The target is an ead/Ea22-like family protein from the Enterobacter cloacae complex.

Target sequence: MSNIDKHALREAAEKALPAMQRLLMMPNDELFDEVLLNVDGDVDAANAFNLLAGPENVLALLDELEAAEKRIAEHDRKCDEQYLLGMRAGWNFGTLEDADGFDAAYASRSKLIEAERAATAGKGEAS

Starting binder sequence: SSEEELKAVRTLLEATQANSALMQREIDSGKDKSPEAYKELEEMKKATDRLSAYLEALEKKLQ

Folding the sequences together gives this model.
Amino acid sequence: MSNIDKHALREAAEKALPAMQRLLMMPNDELFDEVLLNVDGDVDAANAFNLLAGPENVLALLDELEAAEKRIAEHDRKCDEQYLLGMRAGWNFGTLEDADGFDAAYASRSKLIEAERAATAGKGEAS
Amino acid sequence: SSEEELKAVRTLLEATQANSALMQREIDSGKDKSPEAYKELEEMKKATDRLSAYLEALEKKLQ
Repeated sequence: MSNIDKHALREAAEKALPAMQRLLMMPNDELFDEVLLNVDGDVDAANAFNLLAGPENVLALLDELEAAEKRIAEHDRKCDEQYLLGMRAGWNFGTLEDADGFDAAYASRSKLIEAERAATAGKGEAS
Repeated sequence: SSEEELKAVRTLLEATQANSALMQREIDSGKDKSPEAYKELEEMKKATDRLSAYLEALEKKLQ
């Protein structure tokens, strides 16, 4: 799924955008003319971007981004659900005056959170 | 980094649009009449439209 070098694509886009904008401001009959106005550097930046940013790579990036958004939205929904379940559980323990049950449930959940945090730190960087 | 993602997507969209404009100009001037150039431009325009739609949705979420 992550077969696109997003860092390289971003850098190429950042370098190429101003170069391509300058090329667009020139008369068309002078475009890619090697004797005019230092355009060779601008053409080189545009060609580097074109090599990386073909339609296939742009579409693959978009598919990746859309998939990541869906995963984030599902995660957010699960977080909301867990928050509400926690509120209900806390209220129920409180009204039953069951401090031992609350402490046990809290400790159990805390262990799961630490285990997940440790596992995620090992992978680190799935954004 | 939602703001960093927004900036990166906007830059990519603008660069893709500028590249498509250069490709279109070469075709319009008659300098490149190959079937590959016409097809490549069409495919790039479709990809650019999807990228633009993605950026619009992202901007709406960050309002």

All structures and changes in binding described here are computational predictions, with no measurement to confirm them.

The first trial applies T16→R/K31→N/R50→Y/Y54→W to the starting binder and gives a much poorer predicted binder, with no reliable placement on the target. In the binder's second helix, R50 normally forms salt bridges with target D63 and E66, while Y54 lies against target L62 and L65 and hydrogen-bonds to E69. Tyrosine cannot supply arginine's charge, and tryptophan lacks tyrosine's hydroxyl. Either loss could matter, although the other edits may contribute.

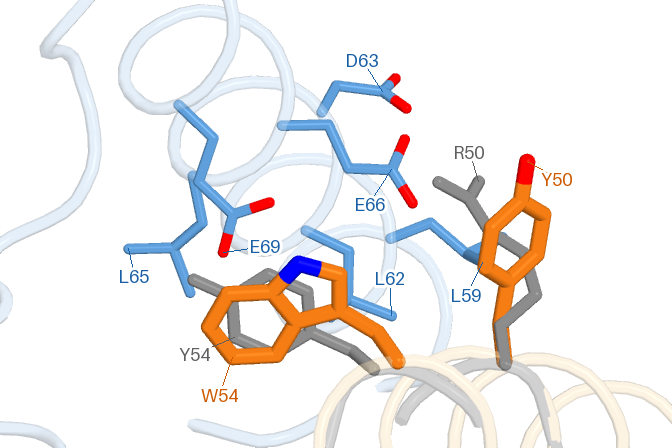
R50→Y/Y54→W superimposed on the starting pose near target L62, D63, E66 and E69, with old side chains in gray, new ones in orange and target residues in blue. Each close-up shows one of several predicted models, with close polar atoms joined by dashes; the text goes by what most predictions agree on, which may be fewer bonds.

The next trial, T16→V/R50→F, also has a strongly negative predicted effect, and the complex cannot be modelled with confidence. Binder T16 only grazes target F49, whereas R50 has charged partners. Both aromatic replacements for R50 remove its positive charge, which suggests that this acidic patch needs it. Both, however, come with an edit at binder position 16.

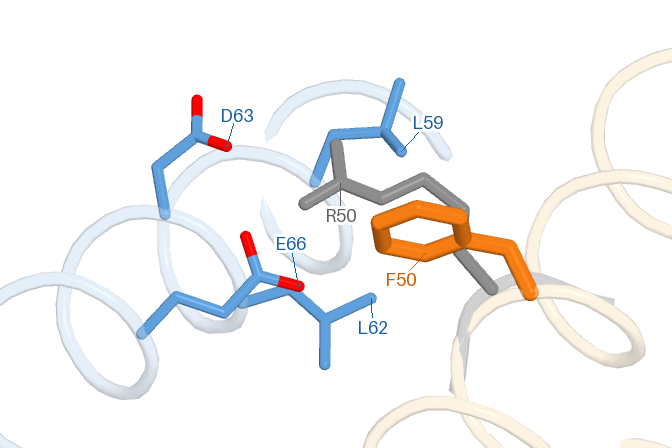
R50→F superimposed on the starting pose beside target L59, L62, D63 and E66.

With E5→S/A47→I, the design is a poorer predicted binder, and its position on the target is uncertain. Binder E5 hardly reaches target L65, but A47, in the second helix, nestles against target P55, V58 and L59. A branched isoleucine may be too large for a space that suits a methyl group.

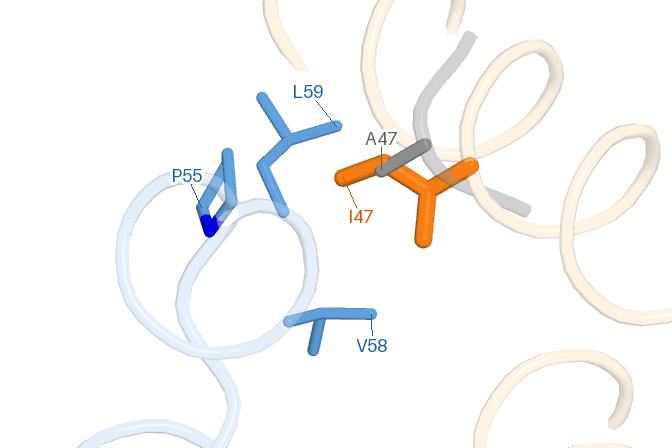
A47→I with target P55, V58 and L59.

For L12→F/L51→F, the predicted effect is sharply negative. Binder L12 in the first helix meets target L9 and F49, and L51 in the second meets target L62. No dependable pose emerges with the phenylalanines. Since both edits preserve hydrophobic character, the likely difficulty is fitting a larger, rigid ring at one or both sites.

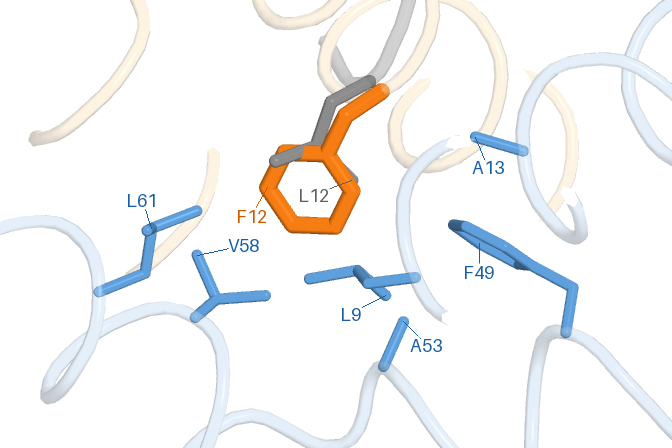
L12→F superimposed on the starting pose among target L9, A13, F49 and V58.

The pair A18→V/M44→Q yields a poorer predicted binder. Valine extends the reach of binder position 18 from target M20 to L17 and Q21 as well. In the second helix, however, M44 rests on target G54 and P55, and the polar glutamine only brushes them and A53. The lost packing may outweigh the gain, and valine's modest helix propensity could add to the cost.

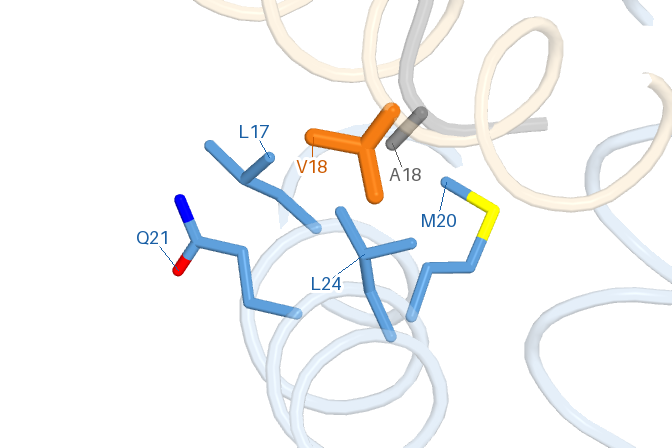
A18→V with target L17, M20, Q21 and L24.

The trial N19→S/E43→A produces a much better predicted binder, which becomes the current lead. Binder N19 lies against target M20 and F49 and hydrogen-bonds to N50. Serine keeps that bond with a shorter side chain and less packing. At binder position 43, alanine touches target P55 as glutamate did. The contacts alone do not explain the gain. Smaller residues may let the helices settle more comfortably, or removing a charge beside proline may help, but neither edit is tested alone.

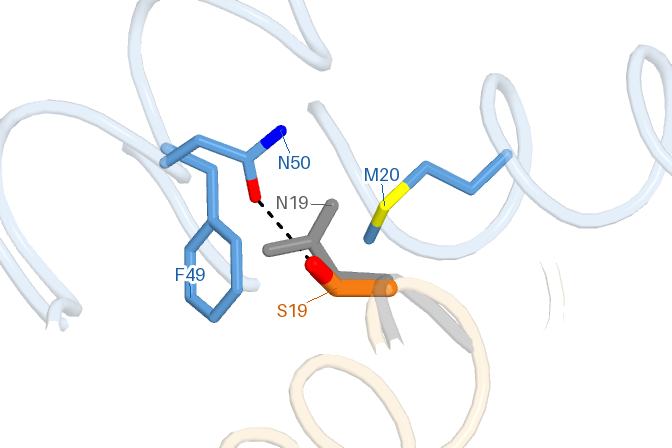
N19→S with target M20, F49 and N50.

Adding A18→L/E26→M leaves predicted binding about the same, and the edits are not kept. Leucine at binder position 18 touches target L17, Q21 and L24 in addition to M20. Methionine reaches target F32, which E26 does not steadily contact in the current lead, and binder R25 picks up target L31. A broader interface is thus not necessarily a better one.

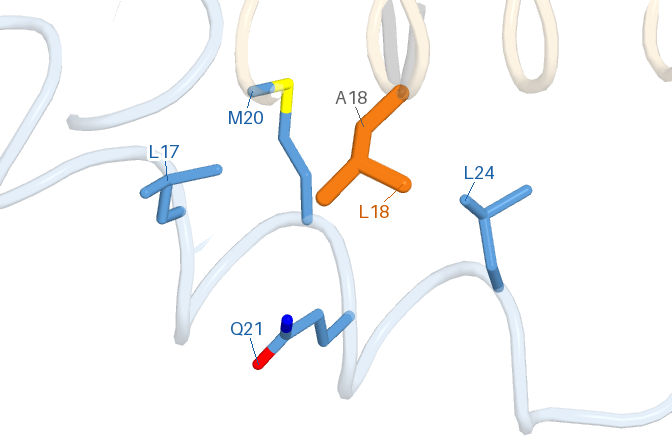
A18→L with target L17, M20, Q21 and L24.

The combination E26→L/D32→G/A37→S/E40→K has a large negative predicted effect, leaving no trustworthy model of the complex. Of these binder residues, only E40 regularly approaches the target, lightly touching P55, so lost contacts explain little. Glycine in the connecting loop and serine in the second helix might make the binder's own structure less stable.

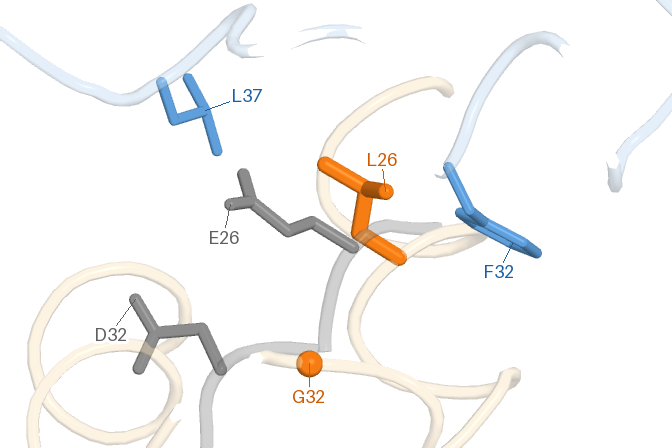
E26→L/D32→G with target F32 and L37.

A much poorer predicted binder results from A15→T/Y54→A, again without a well-defined pose. Binder A15 sits against target A13 and F49, where a branched, polar threonine may fit badly. In the current lead, Y54 spans target L62, L65, E66 and E69, a surface that alanine is too short to cover. Crowding at one site and a gap at the other are both plausible.

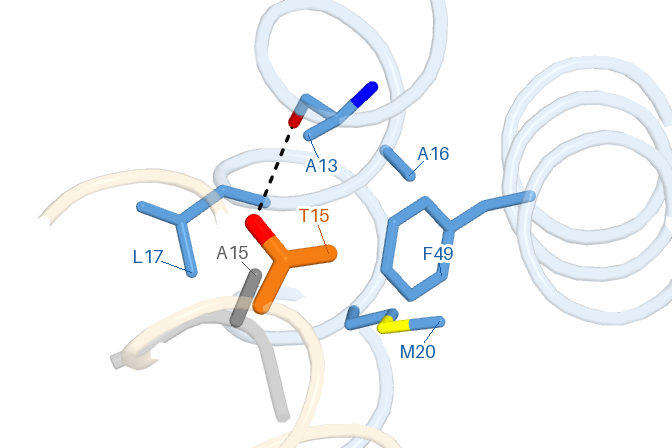
A15→T with target A13, A16, L17, M20 and F49.

The predicted effect of R25→K/K31→P is negative. Binder R25, late in the first helix, hydrogen-bonds to the backbone of target L24 and M26. Lysine keeps these bonds, adds one to target N28, and exchanges packing against L24 for L31. Binder position 31 has no stable target contact before or after. The contacts offer no clear cause, though proline could constrain the loop unfavorably.

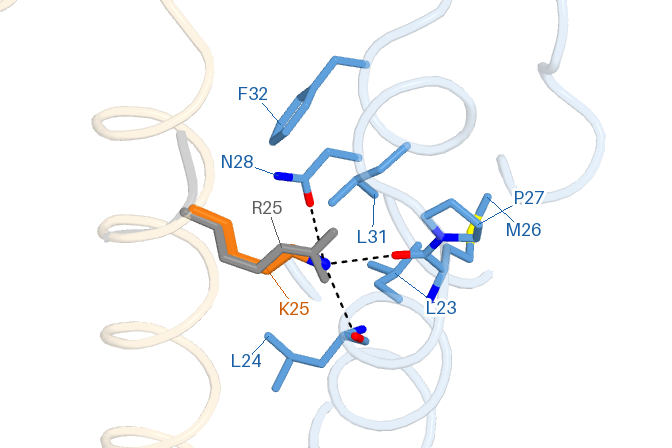
R25→K with target L24, M26, N28 and L31.

Next, E5→Y/T11→N/K31→N/E40→D gives a far poorer predicted binder that cannot be placed reliably. Binder E5 and E40 only skim the target, and K31 makes no steady contact. T11 is more involved, lying against target A13 and E14. Asparagine there would lose threonine's methyl group and offer a more polar surface, one possible cause among several.

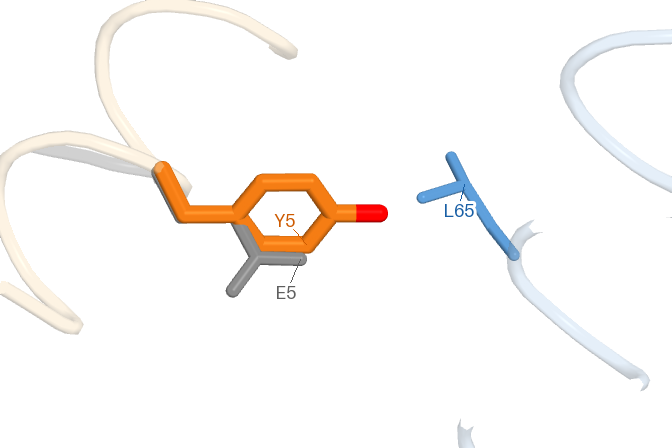
E5→Y superimposed on the current lead's pose beside target L65.

With E14→R/A21→V, the predicted effect is strongly negative. Both first-helix positions keep their partners: binder residue 14 still touches target L17, and residue 21 still touches target L24. The reason is therefore not evident from the contacts. The charge reversal may disturb the electrostatic balance, or valine may suit the helix less well than alanine.

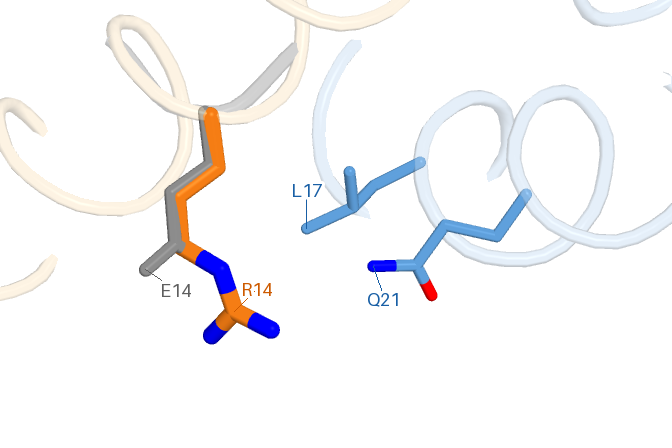
E14→R with target L17 and Q21.

The edits E14→M/E26→R/E40→K/K61→M make a much poorer predicted binder, with no convincing bound arrangement. Methionine cannot maintain the salt bridge from binder K61 to target E69. The other edits each remove a glutamate, including the one against target L17, and make the binder more positive overall. The lost bridge and the shift in charge cannot be separated here.

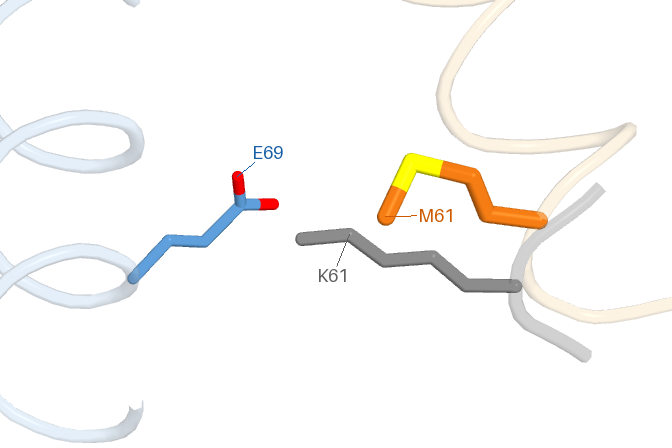
K61→M superimposed on the current lead's pose beside target E69.

For E26→V/A47→Y, the predicted effect is again large and negative, and the binding geometry is unresolved. Binder E26 has no steady partner to lose, whereas tyrosine at position 47 would put a large ring against target P55, V58 and L59. Together with the earlier isoleucine variant, this suggests that there is little room beyond alanine.

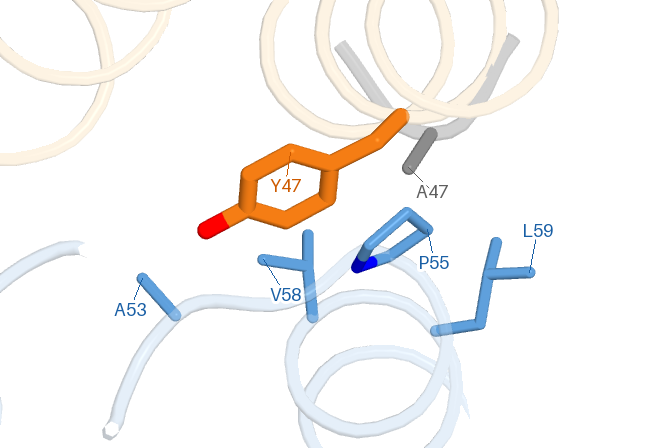
A47→Y superimposed on the current lead's pose near target A53, P55, V58 and L59.

The trial A8→F/T11→I/E26→M/E40→Y gives a better predicted binder and becomes the current lead, retaining S19 and A43. In the first helix, alanine at position 8 touches only target R10, while phenylalanine also reaches K6, L9 and L61. Its ring can lie against leucines and the nonpolar stems of lysine and arginine. Isoleucine at position 11 keeps target A13 and E14 and adds L17. Binder M26 meets target F32, and Y40 rests on target P55, which glutamate only grazed.

Elsewhere, binder E4 gains a salt bridge to target R10 and binder L22 reaches target L31, while binder Y54 loses its hydrogen bond to target E69. Wider hydrophobic coverage probably accounts for the gain, but no single edit can be credited. E26→M also appeared in an earlier pair that made no net difference.

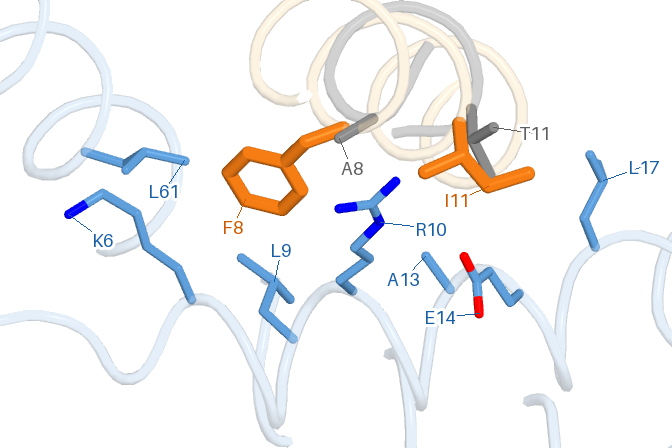
T11→I/A8→F with target K6, L9, R10, A13, E14, L17 and L61.

Applying E5→D/V9→A/L12→K/A47→P gives a far poorer predicted binder with no credible pose. Binder E5 and V9 have only marginal contact with target L65, so the other edits are likelier causes. Lysine at position 12 brings a charge to the hydrophobic target residues L9 and F49. Proline at position 47 removes a backbone hydrogen-bond donor and may bend the helix where it meets target P55, V58 and L59.

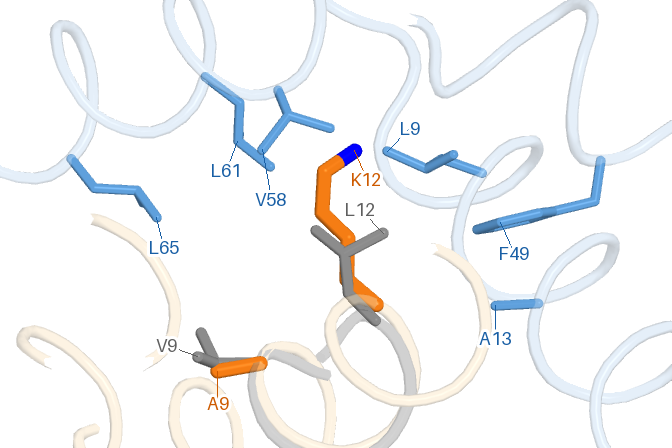
L12→K/V9→A superimposed on the current lead's pose near target L9, F49, L61 and L65.

The predicted effect of E4→H/F8→K/S19→L/K31→V is strongly negative, and the model gives no assured placement. Histidine lacks the negative charge that pairs binder E4 with target R10. Lysine replaces the ring of F8 with a positive charge near target K6 and R10. Leucine cannot reproduce the hydrogen bond from S19 to target N50, and valine shortens binder K31, which now touches target F32. Any of these changes could contribute.

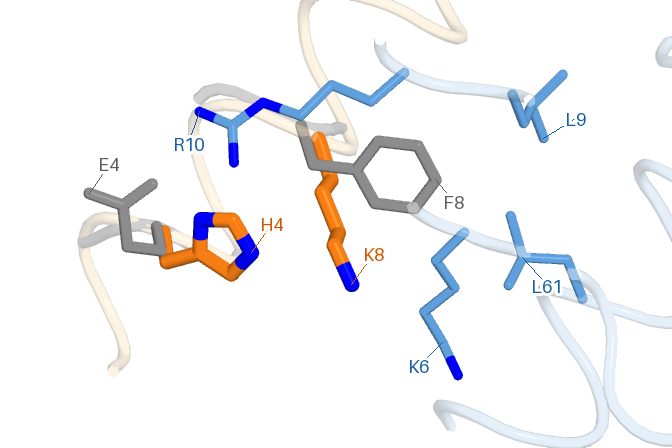
F8→K/E4→H superimposed on the current lead's pose near target K6, L9, R10 and L61.

The best design carries A8→F/T11→I/N19→S/E26→M/E40→Y/E43→A. It is a much better predicted binder than the starting design, and its interface is modelled with confidence.

Final binder sequence: SSEEELKFVRILLEATQASSALMQRMIDSGKDKSPEAYKYLEAMKKATDRLSAYLEALEKKLQ

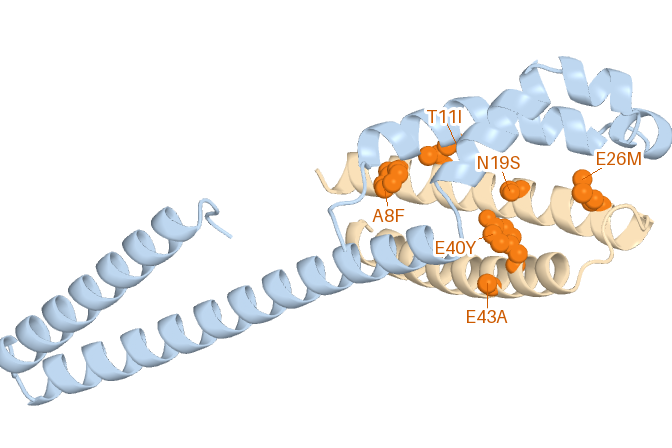
The whole final complex, with the target in pale blue, the binder in pale orange and side chains that differ from the start as orange spheres.

The predictions favor two helices that cover the target's hydrophobic surface with side chains sized to each site, although the grouped edits leave individual preferences tentative. On the binder's first helix, they favor an aromatic F8 by target L9 and L61, and aliphatic I11 and L12 by target L17 and F49, respectively. Small A15 and S19 suit the area around target F49 and N50, with serine supplying a hydrogen bond. Farther along, binder L22 and M26 cover target M20, L23, L24, L31 and F32. On the second helix, binder Y40, A43, M44 and a small A47 surround target P55, while L51 and Y54 cover target L62.

Around this core, the models favor keeping complementary polar groups: binder E4 with target R10, binder R25 with the target backbone at L24 and M26, binder R50 with target D63 and E66, and binder K61 with target E69. They caution against bulk at binder position 47, phenylalanines together at 12 and 51, lysine at 8 or 12, proline within the second helix, and the loss of salt bridges. Enlarging binder A18 adds contacts but brings no predicted gain in the combinations tried.